Substitutions in a minibinder against a DUF4286 family protein

The starting design was a 64-residue helical minibinder, modelled against a DUF4286 family protein from a Calditrichota bacterium.

Target sequence: MIIYEVNLDIDRSIETEYASFMAHHIDEMLQFDGFESAEWFEREGEGNEKIACWTVHYHLRSMAELEHYFEHHAARMRSDGKNKFGDRFTANRRILRPINSGNKIDG

Starting binder: DQRRREIRAFLRKARAMLRRFLRANGDPEAAVRAFRRYVEAYAKKKGIDPEIVRQAILQVMLEQ

Computed backbone of the complex, before any changes:
């Protein structure tokens, strides 16, 4: 299991429209093989009156499915946002791998 | 550190090639496919470590 993290800084003038776009975008992302769930966050303590700061975590089965997404789908998915909103948002991306999950141990 | 310098050098080439393919193609998906084919063929011809190639492609795709 890995997390594909997308960090978004969004001009607040398009925040409502971007939220509607993002809901549909996430639904489409979850249709790709290996994309199991998504969590959508606001980053606390970041942003200001002009900039909204959001983060999406996509939980994927493995790196193989993320690499497939990059090869076959990412360019179109990214162009959809760029075509609609231009430079009114930015994206920054990371891949997260679990180190320790802190599970309870049943005796 | 020699491995780190090799990764950075290959990253510079990969970034340049992706940008070139994106500017030359009106279809972003086709541009990425052409980019991957080119970079993989180049790396194979030069004998570049496949793991360096994989990491470079991942990094470039994260930046896109």
């Amino acid at each position: 299991m890995i997390i594909y993290e997308v960090n978004l800084d969004i001009d607040r003038s398009i925040e409502t429209e971007y939220a509607s776009f993002m809901a549909h975008h996430i639904d489409e992302m979850l249709q790709f093989d290996g994309f199991e769930s998504a969590e959508w966050f606001e980053r606390e303590g970041e942003g200001n009156e002009k900039i909204a700061c959001w983060t999406v975590h996509y939980h994927l089965r493995s790196m193989a499915e993320l690499e497939h997404y990059f090869e076959h789908h990412a360019a179109r998915m990214r162009s959809d946002g760029k075509n609609k909103f231009g430079d009114r948002f930015t994206a920054n991306r990371r891949i997260l791998r679990p180190i320790n999950s802190g599970n309870k141990i049943d005796g | 550190d020699q491995r780190r310098r090799e990764i950075r050098a290959f990253l510079r080439k990969a970034r340049a090639m992706l940008r070139r393919f994106l500017r030359a193609n009106g279809d972003p998906e086709a541009a990425v496919r052409a980019f991957r084919r080119y970079v993989e063929a180049y790396a194979k011809k030069k004998g570049i470590d496949p793991e360096i190639v994989r990491q470079a492609i991942l990094q470039v795709m994260l930046e896109q």

On binder helix 2, P28 lay against target A75, while E29 and R36 formed salt bridges with target R76 and E71. On helix 3, R54 paired with target E67 but sat near the like-charged R97, and L58, M61 and L62 gathered around target F70.

Both the structures and the effect of each sequence change were inferred from computational predictions, not measured. Substitutions refer to the binder, and each mutant was compared with the template, the best design up to that point.

Mutant 1. M61W+L62W changed the end of helix 3. Both old residues touched target F70; M61 also made a backbone hydrogen bond with target R78, and L62 reached the target's strand residues R93, R94 and I95. The pair was expected to hurt binding badly. No reliable pose emerged, perhaps because two bulky indole rings could not fit there.

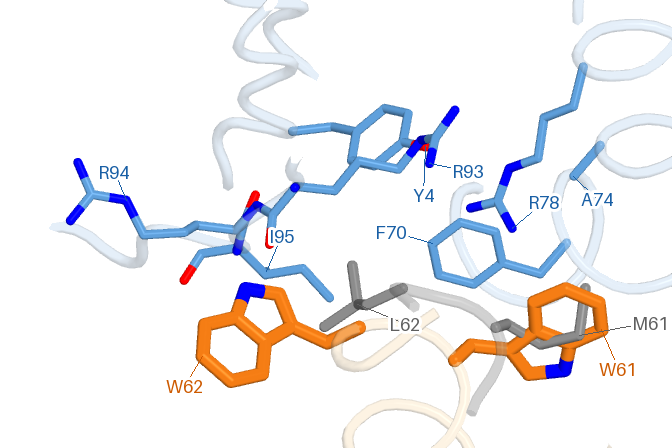
M61W+L62W near target F70, R78 and I95, with old side chains gray, new ones orange and target residues blue. Throughout, dashed lines are the polar contacts of just the one model drawn; only those that persist from model to model count as bonds in the text.

Mutant 2. L62Y+Q64Y replaced the leucine lying between target F70 and the strand, and the terminal glutamine resting on target R78. A large loss was expected. The binder's placement became uncertain; a rigid, polar-tipped ring may have fitted the leucine's site poorly, though Q64Y could also have been responsible.

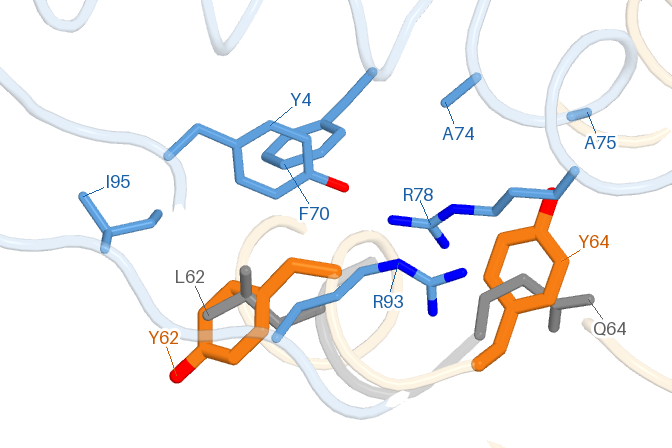
L62Y+Q64Y near target F70, R78 and R93.

Mutant 3. E29Q+M61R neutralized the partner of target R76 and put a charge in place of the methionine on target F70. This was expected to hurt greatly, and it left no dependable pose. Losing a salt bridge while bringing a positive charge near target R78 was a plausible cause.

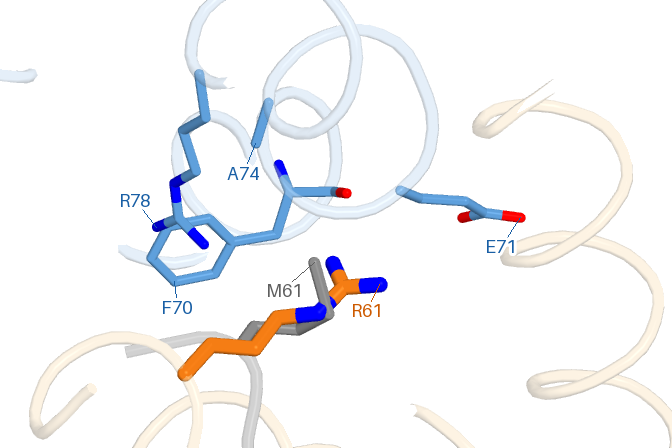
M61R, overlaid on the template's pose, with target F70, A74 and R78.

Mutant 4. R33E+L62M reversed a helix 2 charge that only grazed target E71 and swapped the leucine on target F70 and I95 for a flexible chain. The combination was expected to hurt. With no trustworthy pose, repulsion from E71 and looser packing at position 62 both remained possible.

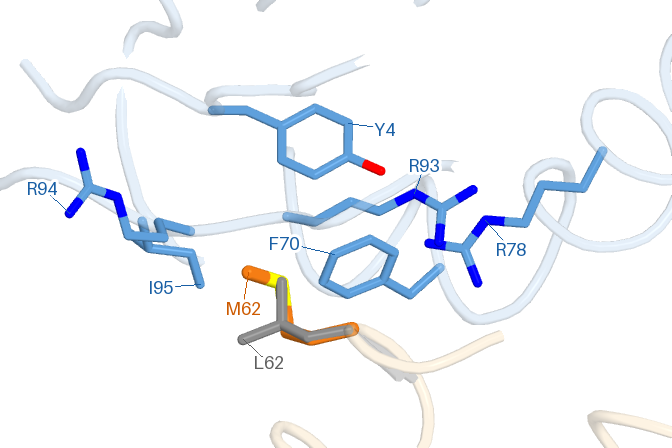
L62M near target F70, R93 and I95.

Mutant 5. P28E+M61F altered the residues touching target A75 and F70, respectively. It too was expected to hurt. Both new residues kept the old contacts, and binder L62 gained target Y4, but binder E29 lost its packing and salt bridge with target R76. Exchanging a rigid proline for a second acid may have unsettled the start of helix 2.

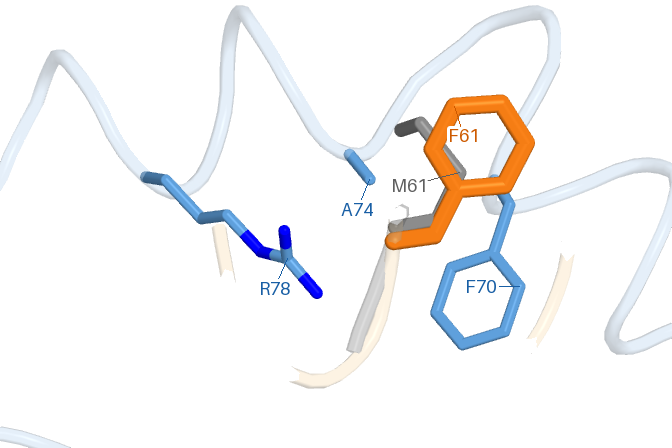
M61F beside target F70, A74 and R78.

Mutant 6. M61I+L62M kept two of the residues on target F70 hydrophobic but changed their shapes. The expected harm was large, and the binder found no convincing position. Hydrophobicity alone was apparently not enough for this patch.

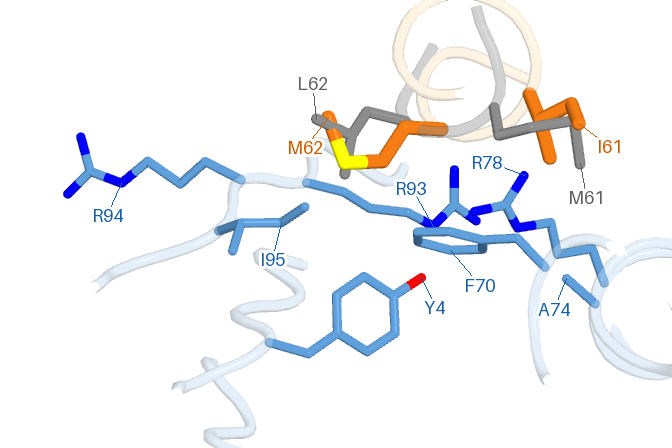
M61I+L62M near target F70, R78 and I95.

Mutant 7. L58Y+M61V enlarged the leucine on target M63 and F70 and shortened the methionine on F70. Binding was expected to suffer severely. The pose was unresolved, but valine has less reach than methionine and favors helices less, which might have contributed.

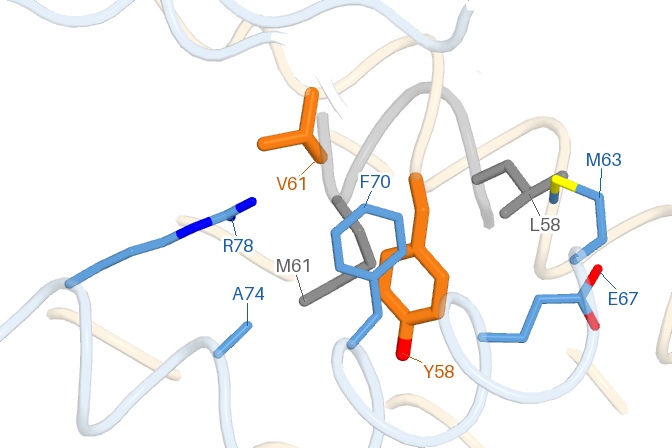
L58Y+M61V, overlaid on the template's pose, with target M63, E67 and F70.

Mutant 8. L62F+E63M changed the leucine on target F70 and the strand, along with a glutamate that just brushed target R93. These substitutions were expected to hurt considerably. No firm pose resulted, possibly because of crowding by the ring or the loss of an acid near R93.

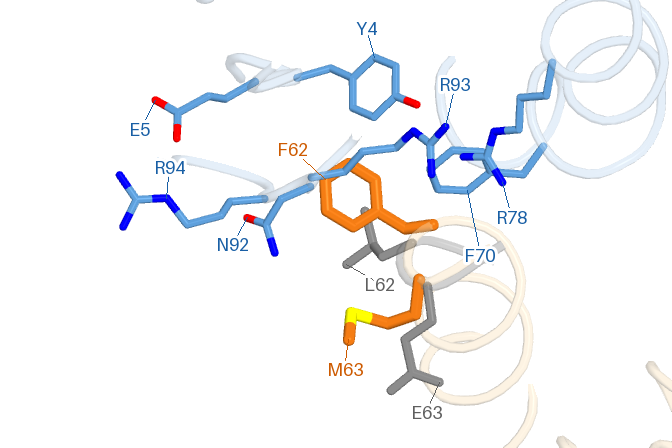
L62F+E63M, overlaid on the template's pose, with target F70, R93 and R94.

Mutant 9. L58Y+L62P replaced both helix 3 leucines that met target F70. It was expected to hurt, and its docking was uncertain. Proline lacks a backbone amide hydrogen and may have distorted the helix end, where L62 had made a backbone hydrogen bond with target R93.

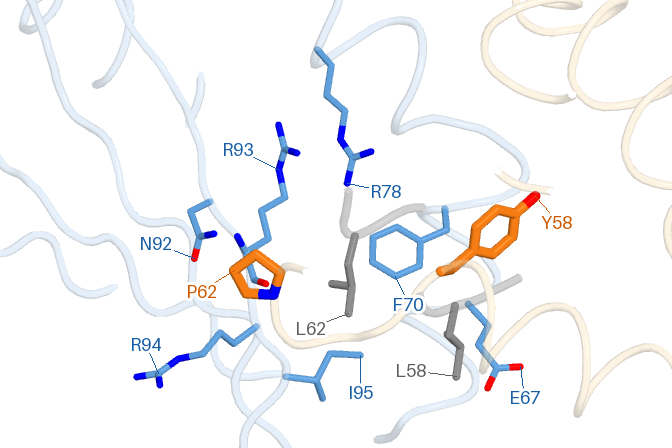
L58Y+L62P, overlaid on the template's pose, with target E67, F70 and R93.

Mutant 10. P28Y+L62Y placed tyrosines at opposite ends of the interface, where the old residues touched target A75 and the F70 patch. Substantial harm was expected. Again there was no reliable pose, consistent with a poor fit for rings at position 62, although that change was never tested alone.

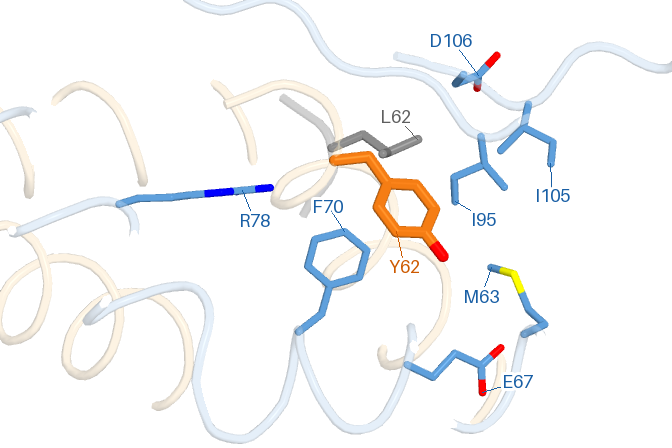
L62Y with target M63, F70 and I95.

Mutant 11. R36L+M61T removed the arginine paired with target E71 and the methionine on target F70. The change was expected to hurt. The model gave no clear placement; the lost charge pair and the short, polar threonine were both plausible causes. The starting design remained the template.

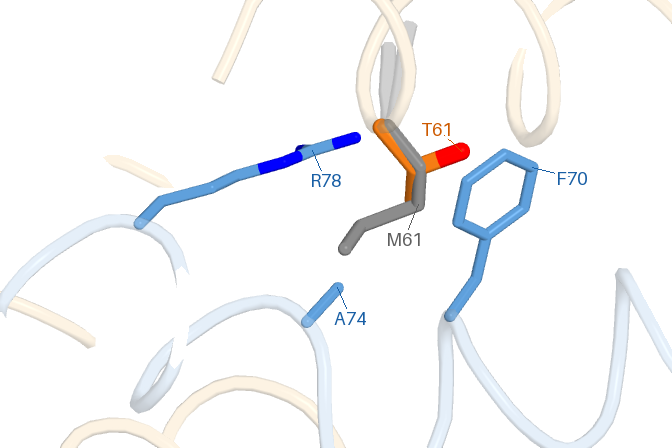
M61T near target F70, A74 and R78.

Mutant 12. L22Q+I57F changed residues in helices 1 and 3, neither of which had a steady contact with the target. This mutant was expected to help greatly and became the template. F57 packed against target F70 and E71, and binder R54 added packing on target E67, while Q22 made no lasting contact. The larger ring probably extended the hydrophobic interface, though the two substitutions were not separated. In this template, binder E29 and R33 also lay against target H72.

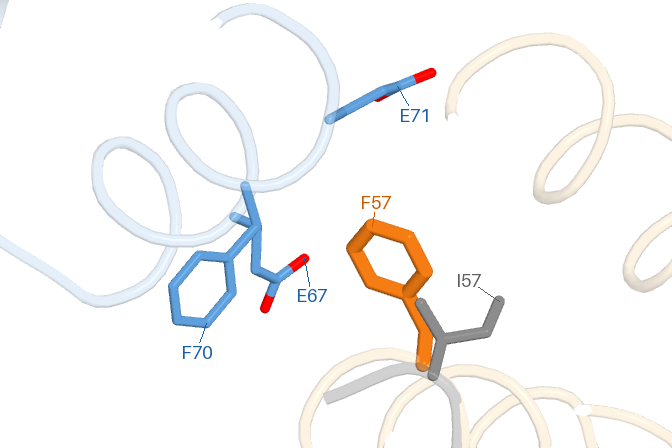
I57F beside target E67, F70 and E71.

Mutant 13. E29I+R33N replaced the glutamate on target H72 and R76 and the arginine on target E71 and H72. It was expected to hurt sharply. I29 touched only target H73, and N33 scarcely reached E71. Helix 2 had seemingly given up polar contacts and packing for little in return.

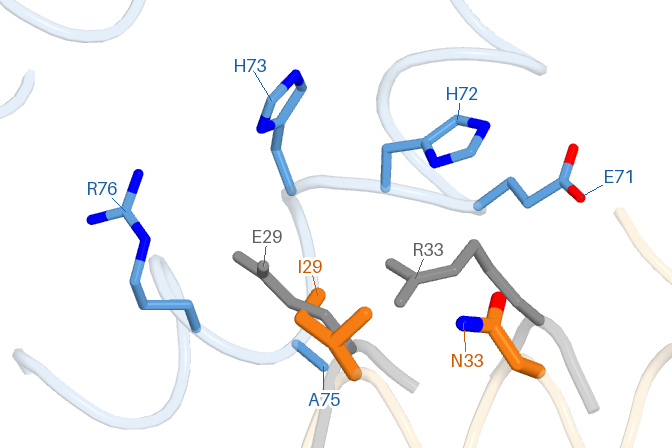
E29I+R33N near target E71, H72, H73 and R76.

Mutant 14. A34K+F57W changed a helix 2 alanine with no steady target contact and enlarged the ring on target F70 and E71. It was expected to make little difference, so the template stayed. K34 made no stable contact. W57 added target E67 while binder R54 lost its packing there, suggesting that one contact had simply been traded for another.

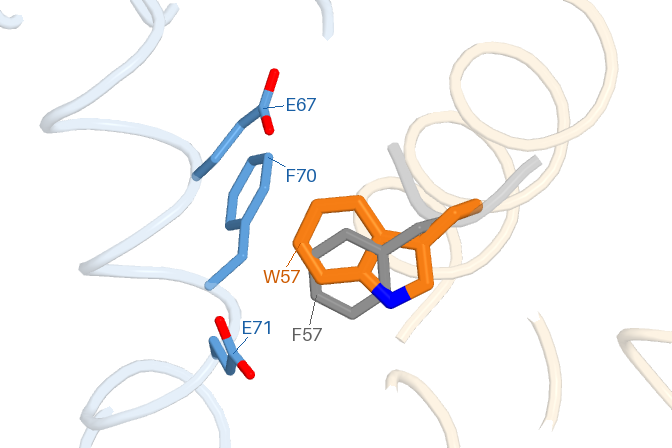
F57W beside target E67, F70 and E71.

Mutant 15. E29L+L58Y replaced the salt-bridge partner of target R76 and the leucine on target M63, E67 and F70. The pair was expected to hurt, although contacts spread. L29 touched target H72, H73, A75 and R76, Y58 added a hydrogen bond to target E67, and binder L62 reached target Y4. However, the salt bridge and binder R54's packing on E67 were lost. Leucine may have covered polar groups without being able to bond to them.

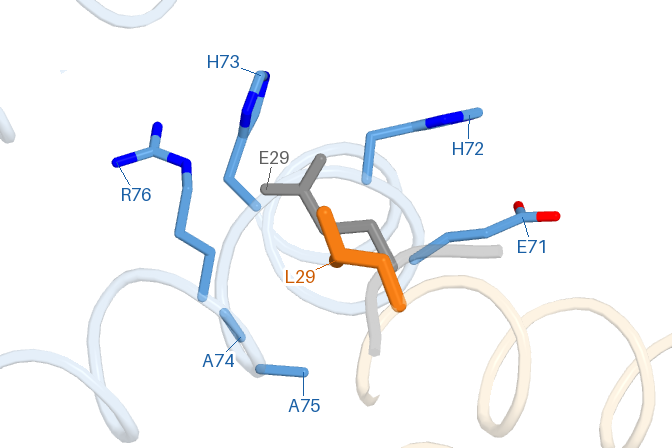
E29L near target H72, H73, A75 and R76.

Mutant 16. A16P+E29N changed a helix 1 alanine with no steady target contact and the glutamate on target H72 and R76. It was expected to help, and both substitutions were carried forward. N29 packed on target H72 and H73 and hydrogen-bonded to the backbone of target H72, A75 and R76. These bonds probably outweighed the lost salt bridge and binder R36's lost packing on target E71. P16 made no lasting contact, and its role was unexplained.

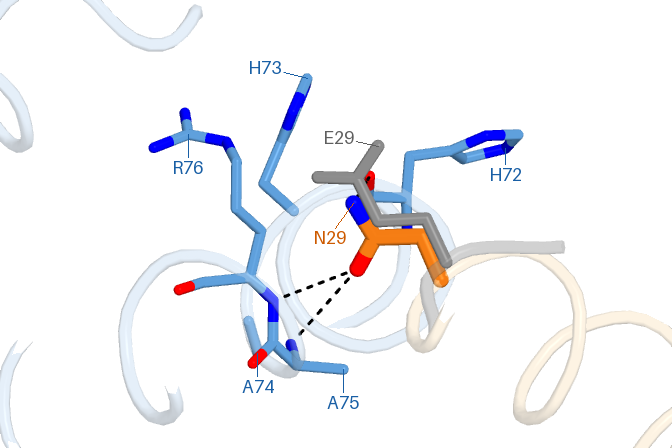
E29N near target H72, H73, A75 and R76.

Mutant 17. N29D+R33Q changed the asparagine bonded to the target backbone and the arginine lying on target E71 and H72. This was expected to help further, and it became the template. D29 kept the packing and the bonds to the A75 and R76 backbone, but not the bond to H72. Q33 hydrogen-bonded to H72 and the E71 backbone, and binder R36 regained packing on E71. Aspartate suits backbone amides and glutamine can both donate and accept hydrogen bonds, so either may have contributed.

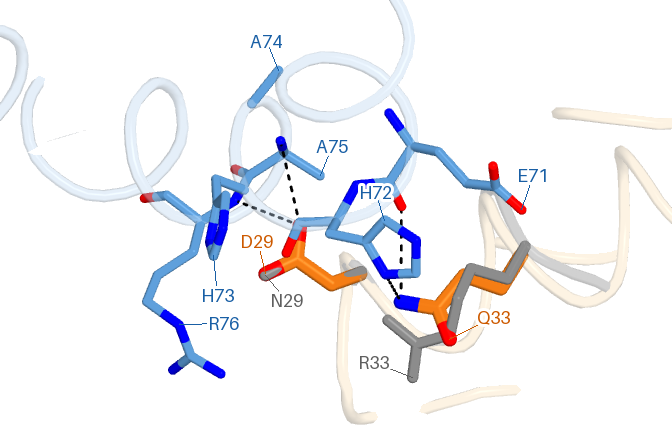
N29D+R33Q near target E71, H72, A75 and R76.

Mutant 17 was the best design overall. It carried A16P+L22Q+E29D+R33Q+I57F, had a confidently predicted interface, and was expected to bind far better than the starting design.

Final binder: DQRRREIRAFLRKARPMLRRFQRANGDPDAAVQAFRRYVEAYAKKKGIDPEIVRQAFLQVMLEQ

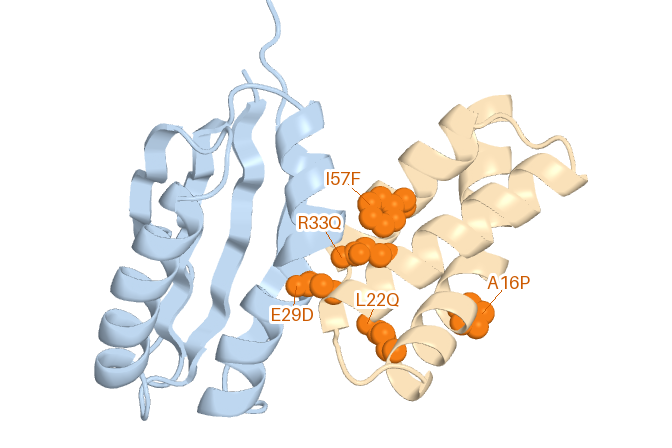
The final complex, with the target pale blue, the binder pale orange and side chains that differ from the start as orange spheres.

The predictions favored a hydrophobic cluster around target F70, formed by an aromatic residue at binder position 57 together with L58, M61 and L62. On helix 2, they favored a short polar side chain (D or N) at 29 to bond with the backbone of target A75 and R76, and glutamine at 33 to engage target E71 and H72. Binder R36 and R54 supplied positive charges for target E67 and E71, while P28 and V32 packed on target A75 and E71.

The predictions argued against an aliphatic residue at 29 and against replacing L58, M61 or L62, even with other hydrophobic residues. Because every mutant carried two substitutions, these preferences were firmer for the combinations than for any single position.